Student: What does a binder hold on to when a site is crowded with carboxylates and offers only scattered nonpolar patches?

Tutor: That is the problem posed by this DUF4259 domain-containing protein. Charged partners must compete with water, while nonpolar ones must fit closely. We start from an 89-residue minibinder. Every structure here is computed, and every effect on binding is a model's judgment of the interface rather than a measurement.

Student: I have the sequences.

Target: MTELDRLTALFRALGADGDAEDWAESEAEEGLPQLARYRFLRTVWQDVDAWTTEAPRWVAAYRTDGVAAGAVDRALAAGLAPEDLGELAREVARETASGVLHALAEPADGSLPDEVEEQLPGWRLAELDPAGEPTGRHLDALHEDFADLEPKGPVA

Starting binder, our first incumbent: GPPDKVGLAIRKEKYKKLRKYLKTGDSKKFLKDVEEIAKENGIYDEEKFEELKELVKAYEATGKKFSELSKIEQIRLLEDFTIIFKSIR

Predicted starting complex, target first:
């Protein structure tokens, strides 16, 4: 089994059916951490989509929590279904995730004087191998790929 | 599709120019710098560059500095630029 065949199978396992070979070729031929990139963004989308797919469950749990119970009760009393709350929560989660990915990509947000900014640390997301050791590669600019990897979802 | 090696190599420069623009308000320099980056790397697309100019125009029509936007408005504006930047390649 070639390295390209192995990578293609892994991308397919992550759900990249339509372009798994393109992703695998990019990693195999360009040496880019595309498997980790795809996997990370897939994980983010799974969390974002859970707000819709699990709406009856988390709405019920929030009513028990006490902090959100009044807001959830008022929304239901106003005629919103758990599905409506899920739809809103998913969009909030998607926008928050996008903002986090932008911050991950660029620590400097322009809100501070240059002389302060020059003294501040930044960050980078490191790829790890299956044994948990750093590979030396980093996941840069994830935010540009986020929208493209949105799952189609079961509801068209 | 995956981001290619050329696209990843210039992503940082594009967003550096964007962040500088959002801090200084110098849209002429921003648009010139992005155009030069795209042309120097053989990825210039006139239609997509016009879309970038329209986004800048729409943002400036609000009359607000980036720091005066709400957090959510900032996130949405950054997403709008990201979509256009990816299409410029």
């Amino acid at each position: 089994m070639t390295e390209l065949d192995r990578l293609t199978a892994l991308f397919r396992a992550l759900g990249a059916d339509g372009d798994a070979e393109d992703w695998a070729e990019s990693e195999a031929e360009e040496g880019l951490p595309q498997l980790a990139r795809y996997r990370f963004l897939r994980t983010v989308w799974q969390d974002v989509d859970a707000w819709t797919t699990e709406a009856p469950r988390w709405v019920a749990a929030y009513r028990t929590d006490g902090v959100a119970a009044g807001a959830v009760d008022r929304a239901l009393a106003a005629g919103l279904a758990p599905e409506d709350l899920g739809e809103l929560a998913r969009e909030v989660a998607r926008e928050t995730a996008s903002g986090v990915l932008h911050a991950l990509a660029e620590p400097a947000d322009g809100s501070l004087p240059d002389e302060v900014e020059e003294q501040l640390p930044g960050w980078r997301l490191a790829e790890l191998d299956p044994a948990g050791e750093p590979t030396g590669r980093h996941l840069d600019a994830l935010h540009e790929d986020f929208a493209d990897l949105e799952p189609k979802g079961p509801v068209a | 599709g995956p981001p290619d090696k050329v696209g990843l190599a210039i992503r940082k420069e594009k967003y550096k120019k964007l962040r500088k623009y959002l801090k200084t308000g110098d849209s002429k320099k921003f648009l010139k710098d992005v155009e030069e980056i795209a042309k120097e790397n053989g990825i210039y697309d006139e239609e997509k560059f016009e879309e970038l100019k329209e986004l800048v125009k729409a943002y400036e029509a609000t009359g607000k500095k980036f720091s005066e936007l709400s957090k959510i408005e900032q996130i949405r504006l950054l997403e709008d630029f990201t979509i256009i930047f990816k299409s410029i390649r």

What happens with Pro2Asn and Ile75Arg?

Tutor: This variant is expected to reduce affinity. In the incumbent, Pro2 of the N-terminal loop rests against the target's Asp22, Trp23 and Ser26, and Ile75 in helix 4 covers the target's Gly99. Polar replacements may suit these close fits poorly, but the variant cannot be placed reliably, so its contacts are unknown.

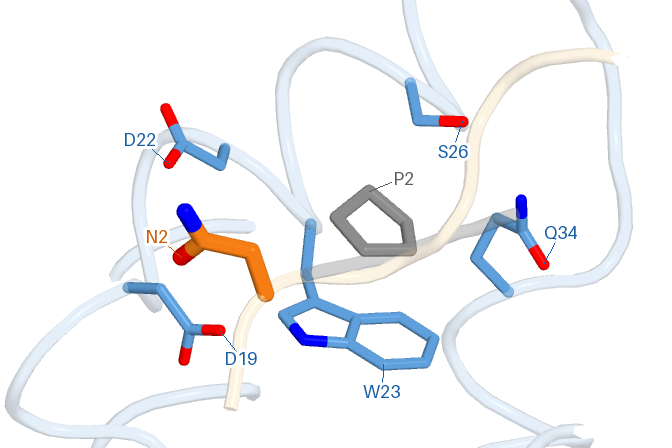
Pro2Asn, overlaid on the earlier design's pose near Asp22, Trp23 and Ser26, with the old side chain gray, the new one orange and target residues blue. Throughout, dashed lines are the polar contacts of just the one model drawn; some don't hold up in repeat predictions, and the text doesn't count them.

Student: What about Lys14Met, in helix 1?

Tutor: It is expected to enhance affinity greatly, and becomes the incumbent. Neither lysine nor methionine makes lasting contact with the target here. Elsewhere, the binder's Lys23 gains a salt bridge to the target's Glu117, while its Lys86 loses one to Asp145. Methionine may stabilize the helix, but the contacts do not explain so large a gain.

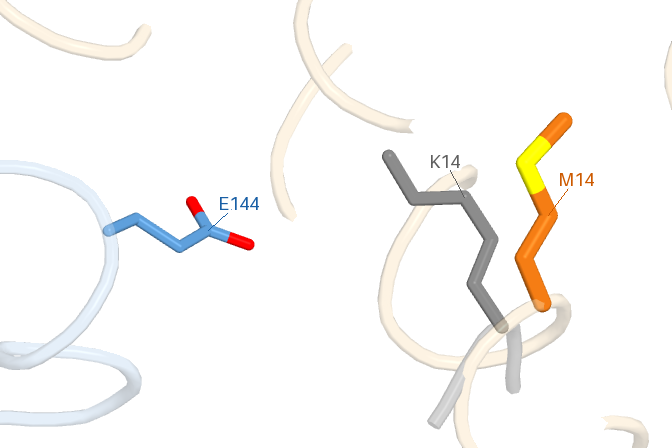
Lys14Met beside the target's Glu144.

Student: And Lys5Glu with Leu78Met?

Tutor: Together they are expected to reduce affinity sharply. Lys5, in helix 1, lies against the target's Glu30 and Leu32; glutamate keeps only a backbone hydrogen bond to Glu30 and brings like charge near it. In helix 4, methionine scarcely reaches the target's His102, which leucine packs against. Either substitution could be responsible, and neither is kept.

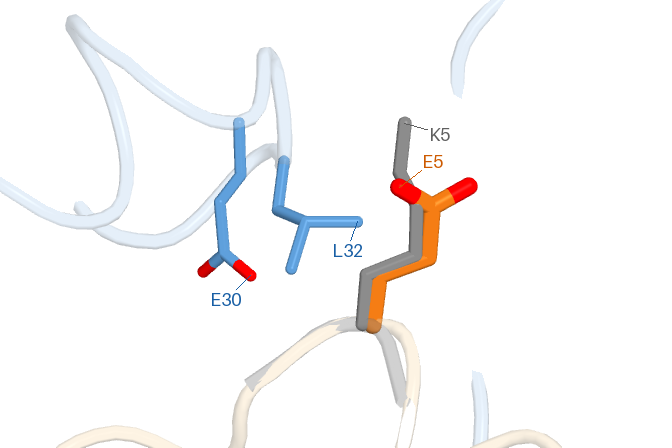
Lys5Glu with the target's Glu30 and Leu32.

Student: How do Arg19Gln and Leu78Ile fare?

Tutor: Expect reduced affinity, so the incumbent stays. Arg19, in helix 1, forms salt bridges with the target's Glu106 and Glu117, whereas the shorter, neutral glutamine only grazes Glu106 and Ala108. Isoleucine still meets His102. The near loss of contact at position 19 is a plausible cost, though the altered branching at 78 could also matter.

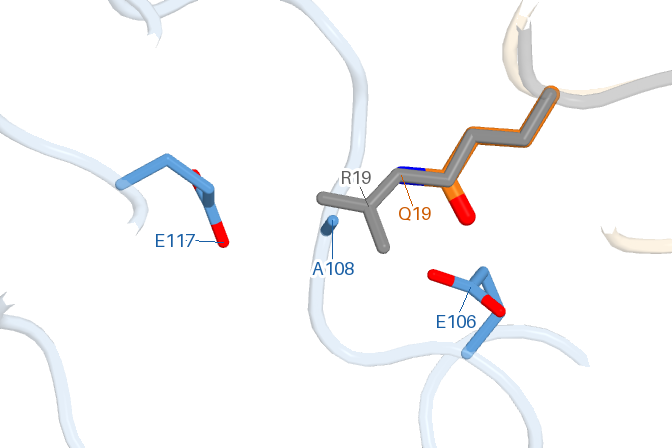
Arg19Gln near the target's Glu106, Ala108 and Glu117.

Student: What does Lys86Tyr do in helix 4?

Tutor: The substitution is expected to reduce affinity and is dropped. Lysine hydrogen-bonds to the backbone of the target's Glu144 and pairs with Asp148. Tyrosine lies against Glu144, Asp145 and Asp148 without those polar bonds. This acidic cluster seems to prefer a positive charge to a ring.

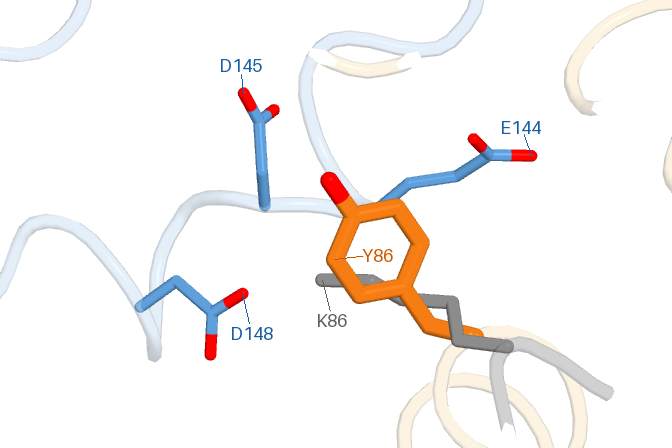
Lys86Tyr among the target's Glu144, Asp145 and Asp148.

Student: Suppose we take Ser67Thr, in a loop.

Tutor: Affinity is expected to stay about the same. Serine just brushes the target's Ser111, and threonine, with its extra methyl, packs against it. That small contact brings no evident net benefit, so serine remains.

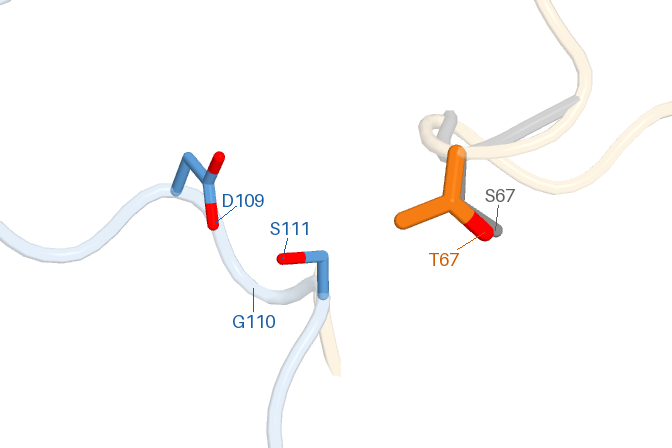
Ser67Thr near the target's Asp109, Gly110 and Ser111.

Student: What about Asp4Tyr and Lys5Tyr together?

Tutor: A large reduction in affinity is expected, and the incumbent stands. Tyr4 removes a like-charge encounter between the binder's loop and the target's Glu30, but hardly contacts that residue. Tyr5 still lies against Glu30 and Leu32, yet loses lysine's charge and its hydrogen bond to the Glu30 backbone. The binder's Leu8 also leaves Leu32. As with Glu5, losing lysine may unsettle this patch, although neither variant isolates it.

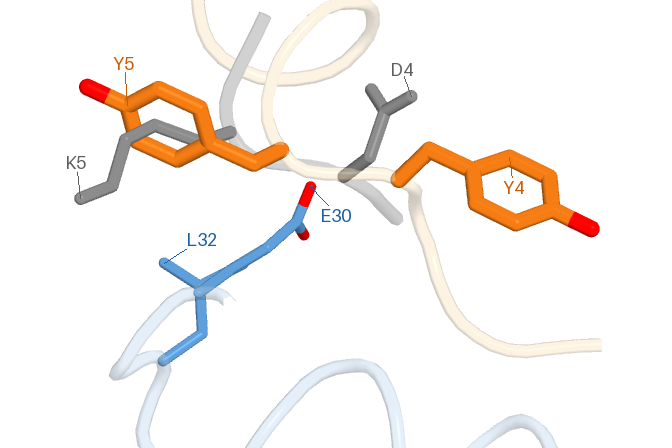
Asp4Tyr and Lys5Tyr beside the target's Glu30 and Leu32.

Student: And Tyr15His with Arg19Tyr, both in helix 1?

Tutor: This pair is expected to enhance affinity and joins Met14 in the new incumbent. His15 keeps tyrosine's packing on the target's His143 and Glu144 and its hydrogen bond to His143, but not the one to Glu144. Tyr19 trades arginine's salt bridges for packing on Glu106. Elsewhere, the binder's Pro3 settles against Gln34 and its Lys86 regains Asp145. The credit cannot be divided, but position 19 apparently can do without charge, perhaps because a ring supplies contact that glutamine lacks.

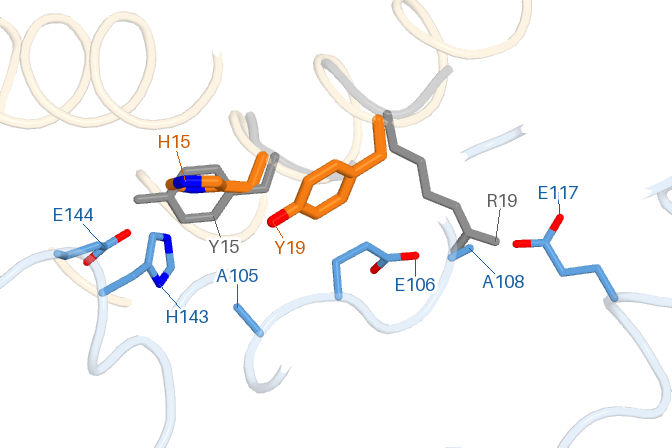
Tyr15His and Arg19Tyr with the target's Glu106, Glu117, His143 and Glu144.

Student: How about the loop substitutions Pro3Tyr and Phe66Tyr?

Tutor: They are expected to reduce affinity substantially and are not kept. Pro3 nestles among the target's Trp23, Gln34, Arg37 and Asp145. Of that packing, tyrosine retains only Arg37, though it adds hydrogen bonds to Ser26 and Asp140. The binder's Gly1 also loses its bond to the target's Asp19. Either ring at 66 merely skims the target's Asp109, so losing proline's compact fit is the likelier cause.

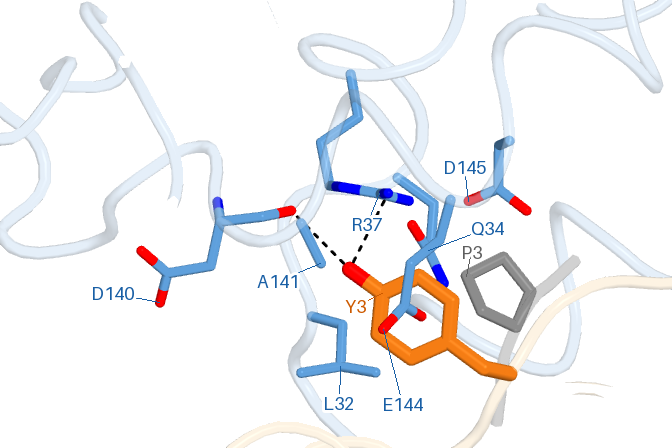
Pro3Tyr near the target's Gln34, Arg37, Asp140 and Asp145.

Student: What does Lys23Arg do, in helix 1?

Tutor: No appreciable change in affinity is expected, and lysine stays. It forms salt bridges with the target's Asp114 and Glu117, while arginine, despite the same charge, scarcely reaches Asp114. Those pairings may be worth little once the cost of shedding water is paid.

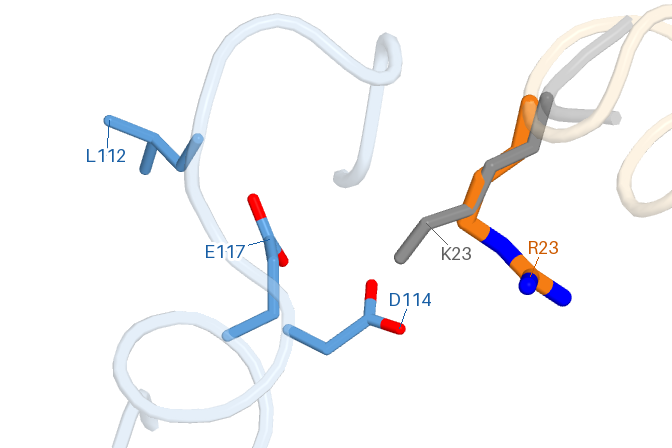
Lys23Arg with the target's Leu112, Asp114 and Glu117.

Student: And Tyr19Trp with Lys23Pro?

Tutor: Here affinity is expected to hold roughly steady, leaving the incumbent in place. The larger tryptophan extends packing from the target's Glu106 to Ala108 and Asp109. Proline gives up lysine's salt bridges and only grazes the target's Gly110. A gain might offset a loss, or both may be minor.

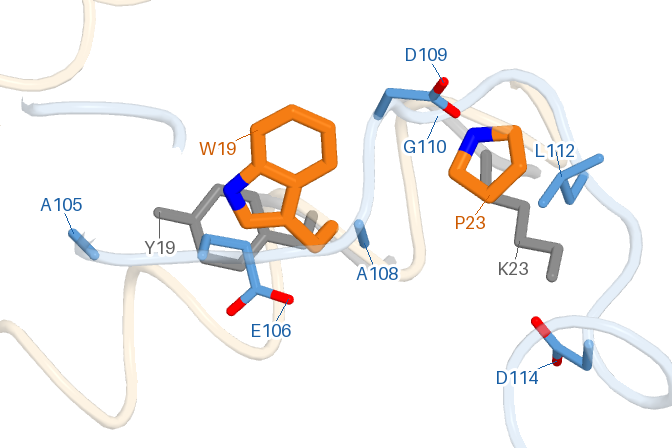
Tyr19Trp and Lys23Pro near the target's Glu106, Ala108, Asp109, Gly110 and Asp114.

Student: What of Lys23Ile with Glu79Gln?

Tutor: That combination is expected to reduce affinity, so neither is adopted. Isoleucine also loses the salt bridges at 23 and just brushes Gly110. In helix 4, glutamine keeps glutamate's hydrogen bond to the target's Ser98, but loses its packing there and its salt bridge to Arg94. Since position 23 tolerates other replacements, suspicion falls on 79, without proof.

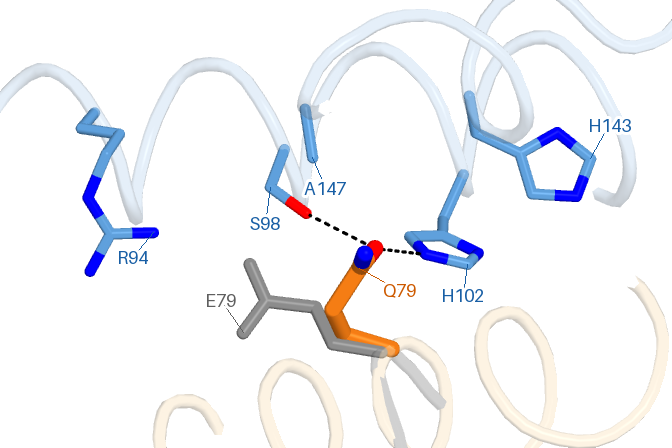
Glu79Gln near the target's Arg94, Ser98 and His102.

Student: What happens with Pro3Ala alone?

Tutor: Affinity is expected to fall steeply, and proline stays. Alanine preserves the backbone hydrogen bond to the target's Gln34 but none of the packing on Trp23, Gln34, Arg37 and Asp145. Gly1 again loses the target's Asp19. Proline probably both fills this niche and holds the loop in shape, which would also account for the tyrosine result.

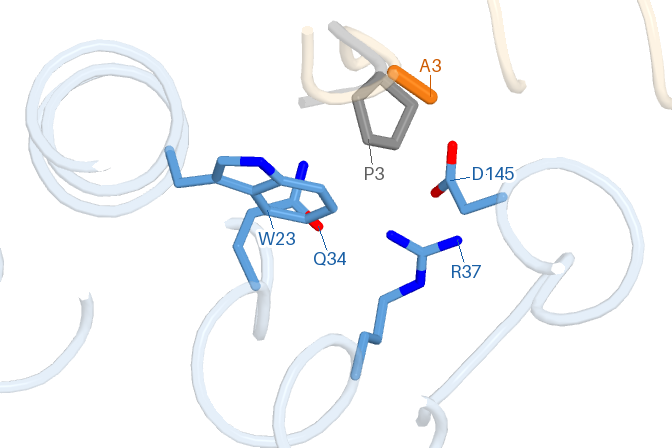
Pro3Ala among the target's Trp23, Gln34, Arg37 and Asp145.

Student: And Arg76Phe, in helix 4?

Tutor: It is expected to leave affinity essentially unchanged, so arginine is retained. A salt bridge with the target's Glu95 gives way to packing against that residue, suggesting that either kind of contact serves. The binder's Glu79 also loses its bridge to Arg94, a caution against crediting that bond too heavily.

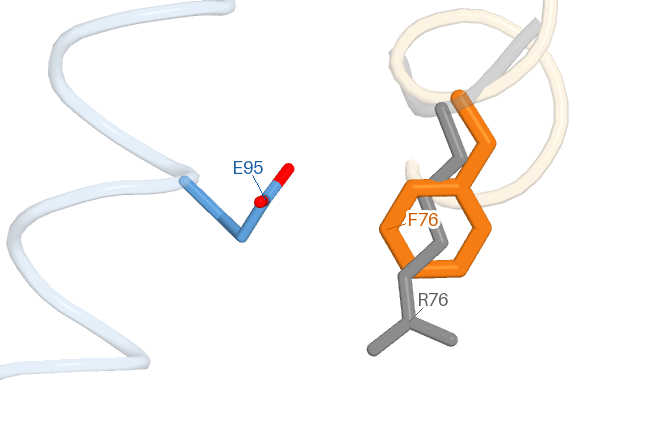
Arg76Phe beside the target's Glu95.

Student: What about Pro2Tyr with Asp4His?

Tutor: This variant is expected to reduce affinity markedly and is set aside. Tyr2 meets the same target residues as proline, Asp22, Trp23 and Ser26, while His4, like aspartate, hardly reaches Glu30 and Leu32. However, the binder's Gly1 loses Asp19, its Pro3 stops packing on Gln34, and its Lys86 loses Asp145. Removing proline's backbone constraint may disturb the loop, though His4 could contribute.

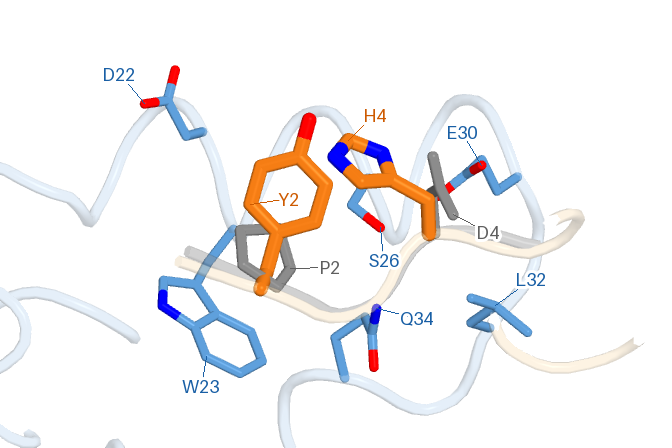
Pro2Tyr and Asp4His near the target's Asp22, Trp23, Ser26, Glu30 and Leu32.

Student: Which design comes out best overall?

Tutor: The one carrying Lys14Met, Tyr15His and Arg19Tyr. It is expected to enhance affinity greatly over the start, and its interface is modelled with confidence.

Final binder: GPPDKVGLAIRKEMHKKLYKYLKTGDSKKFLKDVEEIAKENGIYDEEKFEELKELVKAYEATGKKFSELSKIEQIRLLEDFTIIFKSIR

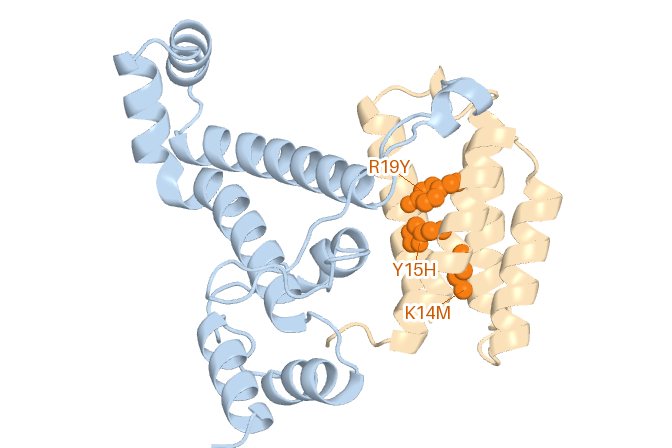
The final complex, with the target pale blue, the binder pale orange and side chains that differ from the start as orange spheres.

Student: So what does this target want from a binder?

Tutor: The predictions favor a compact, constrained N-terminal loop against the target's Trp23, with Pro3 best supported and Pro2 probably helping. They favor lysine at binder position 86 for the acidic cluster around Asp148, and less certainly at 5, beside Glu30 and Leu32. Along helix 1, they favor methionine over lysine at 14, and His15 together with Tyr19, facing the target's His143 and Glu106 respectively.

In helix 4, the modelled interface uses nonpolar Ile75 and Leu78 against the target's Gly99 and His102, and acidic Glu79 near Arg94, though none is varied alone. Binder positions 23, 67 and 76 look more tolerant. The predictions argue against replacing the N-terminal prolines, removing the charge at 5 or 86, or assuming that every carboxylate on this target needs a salt bridge.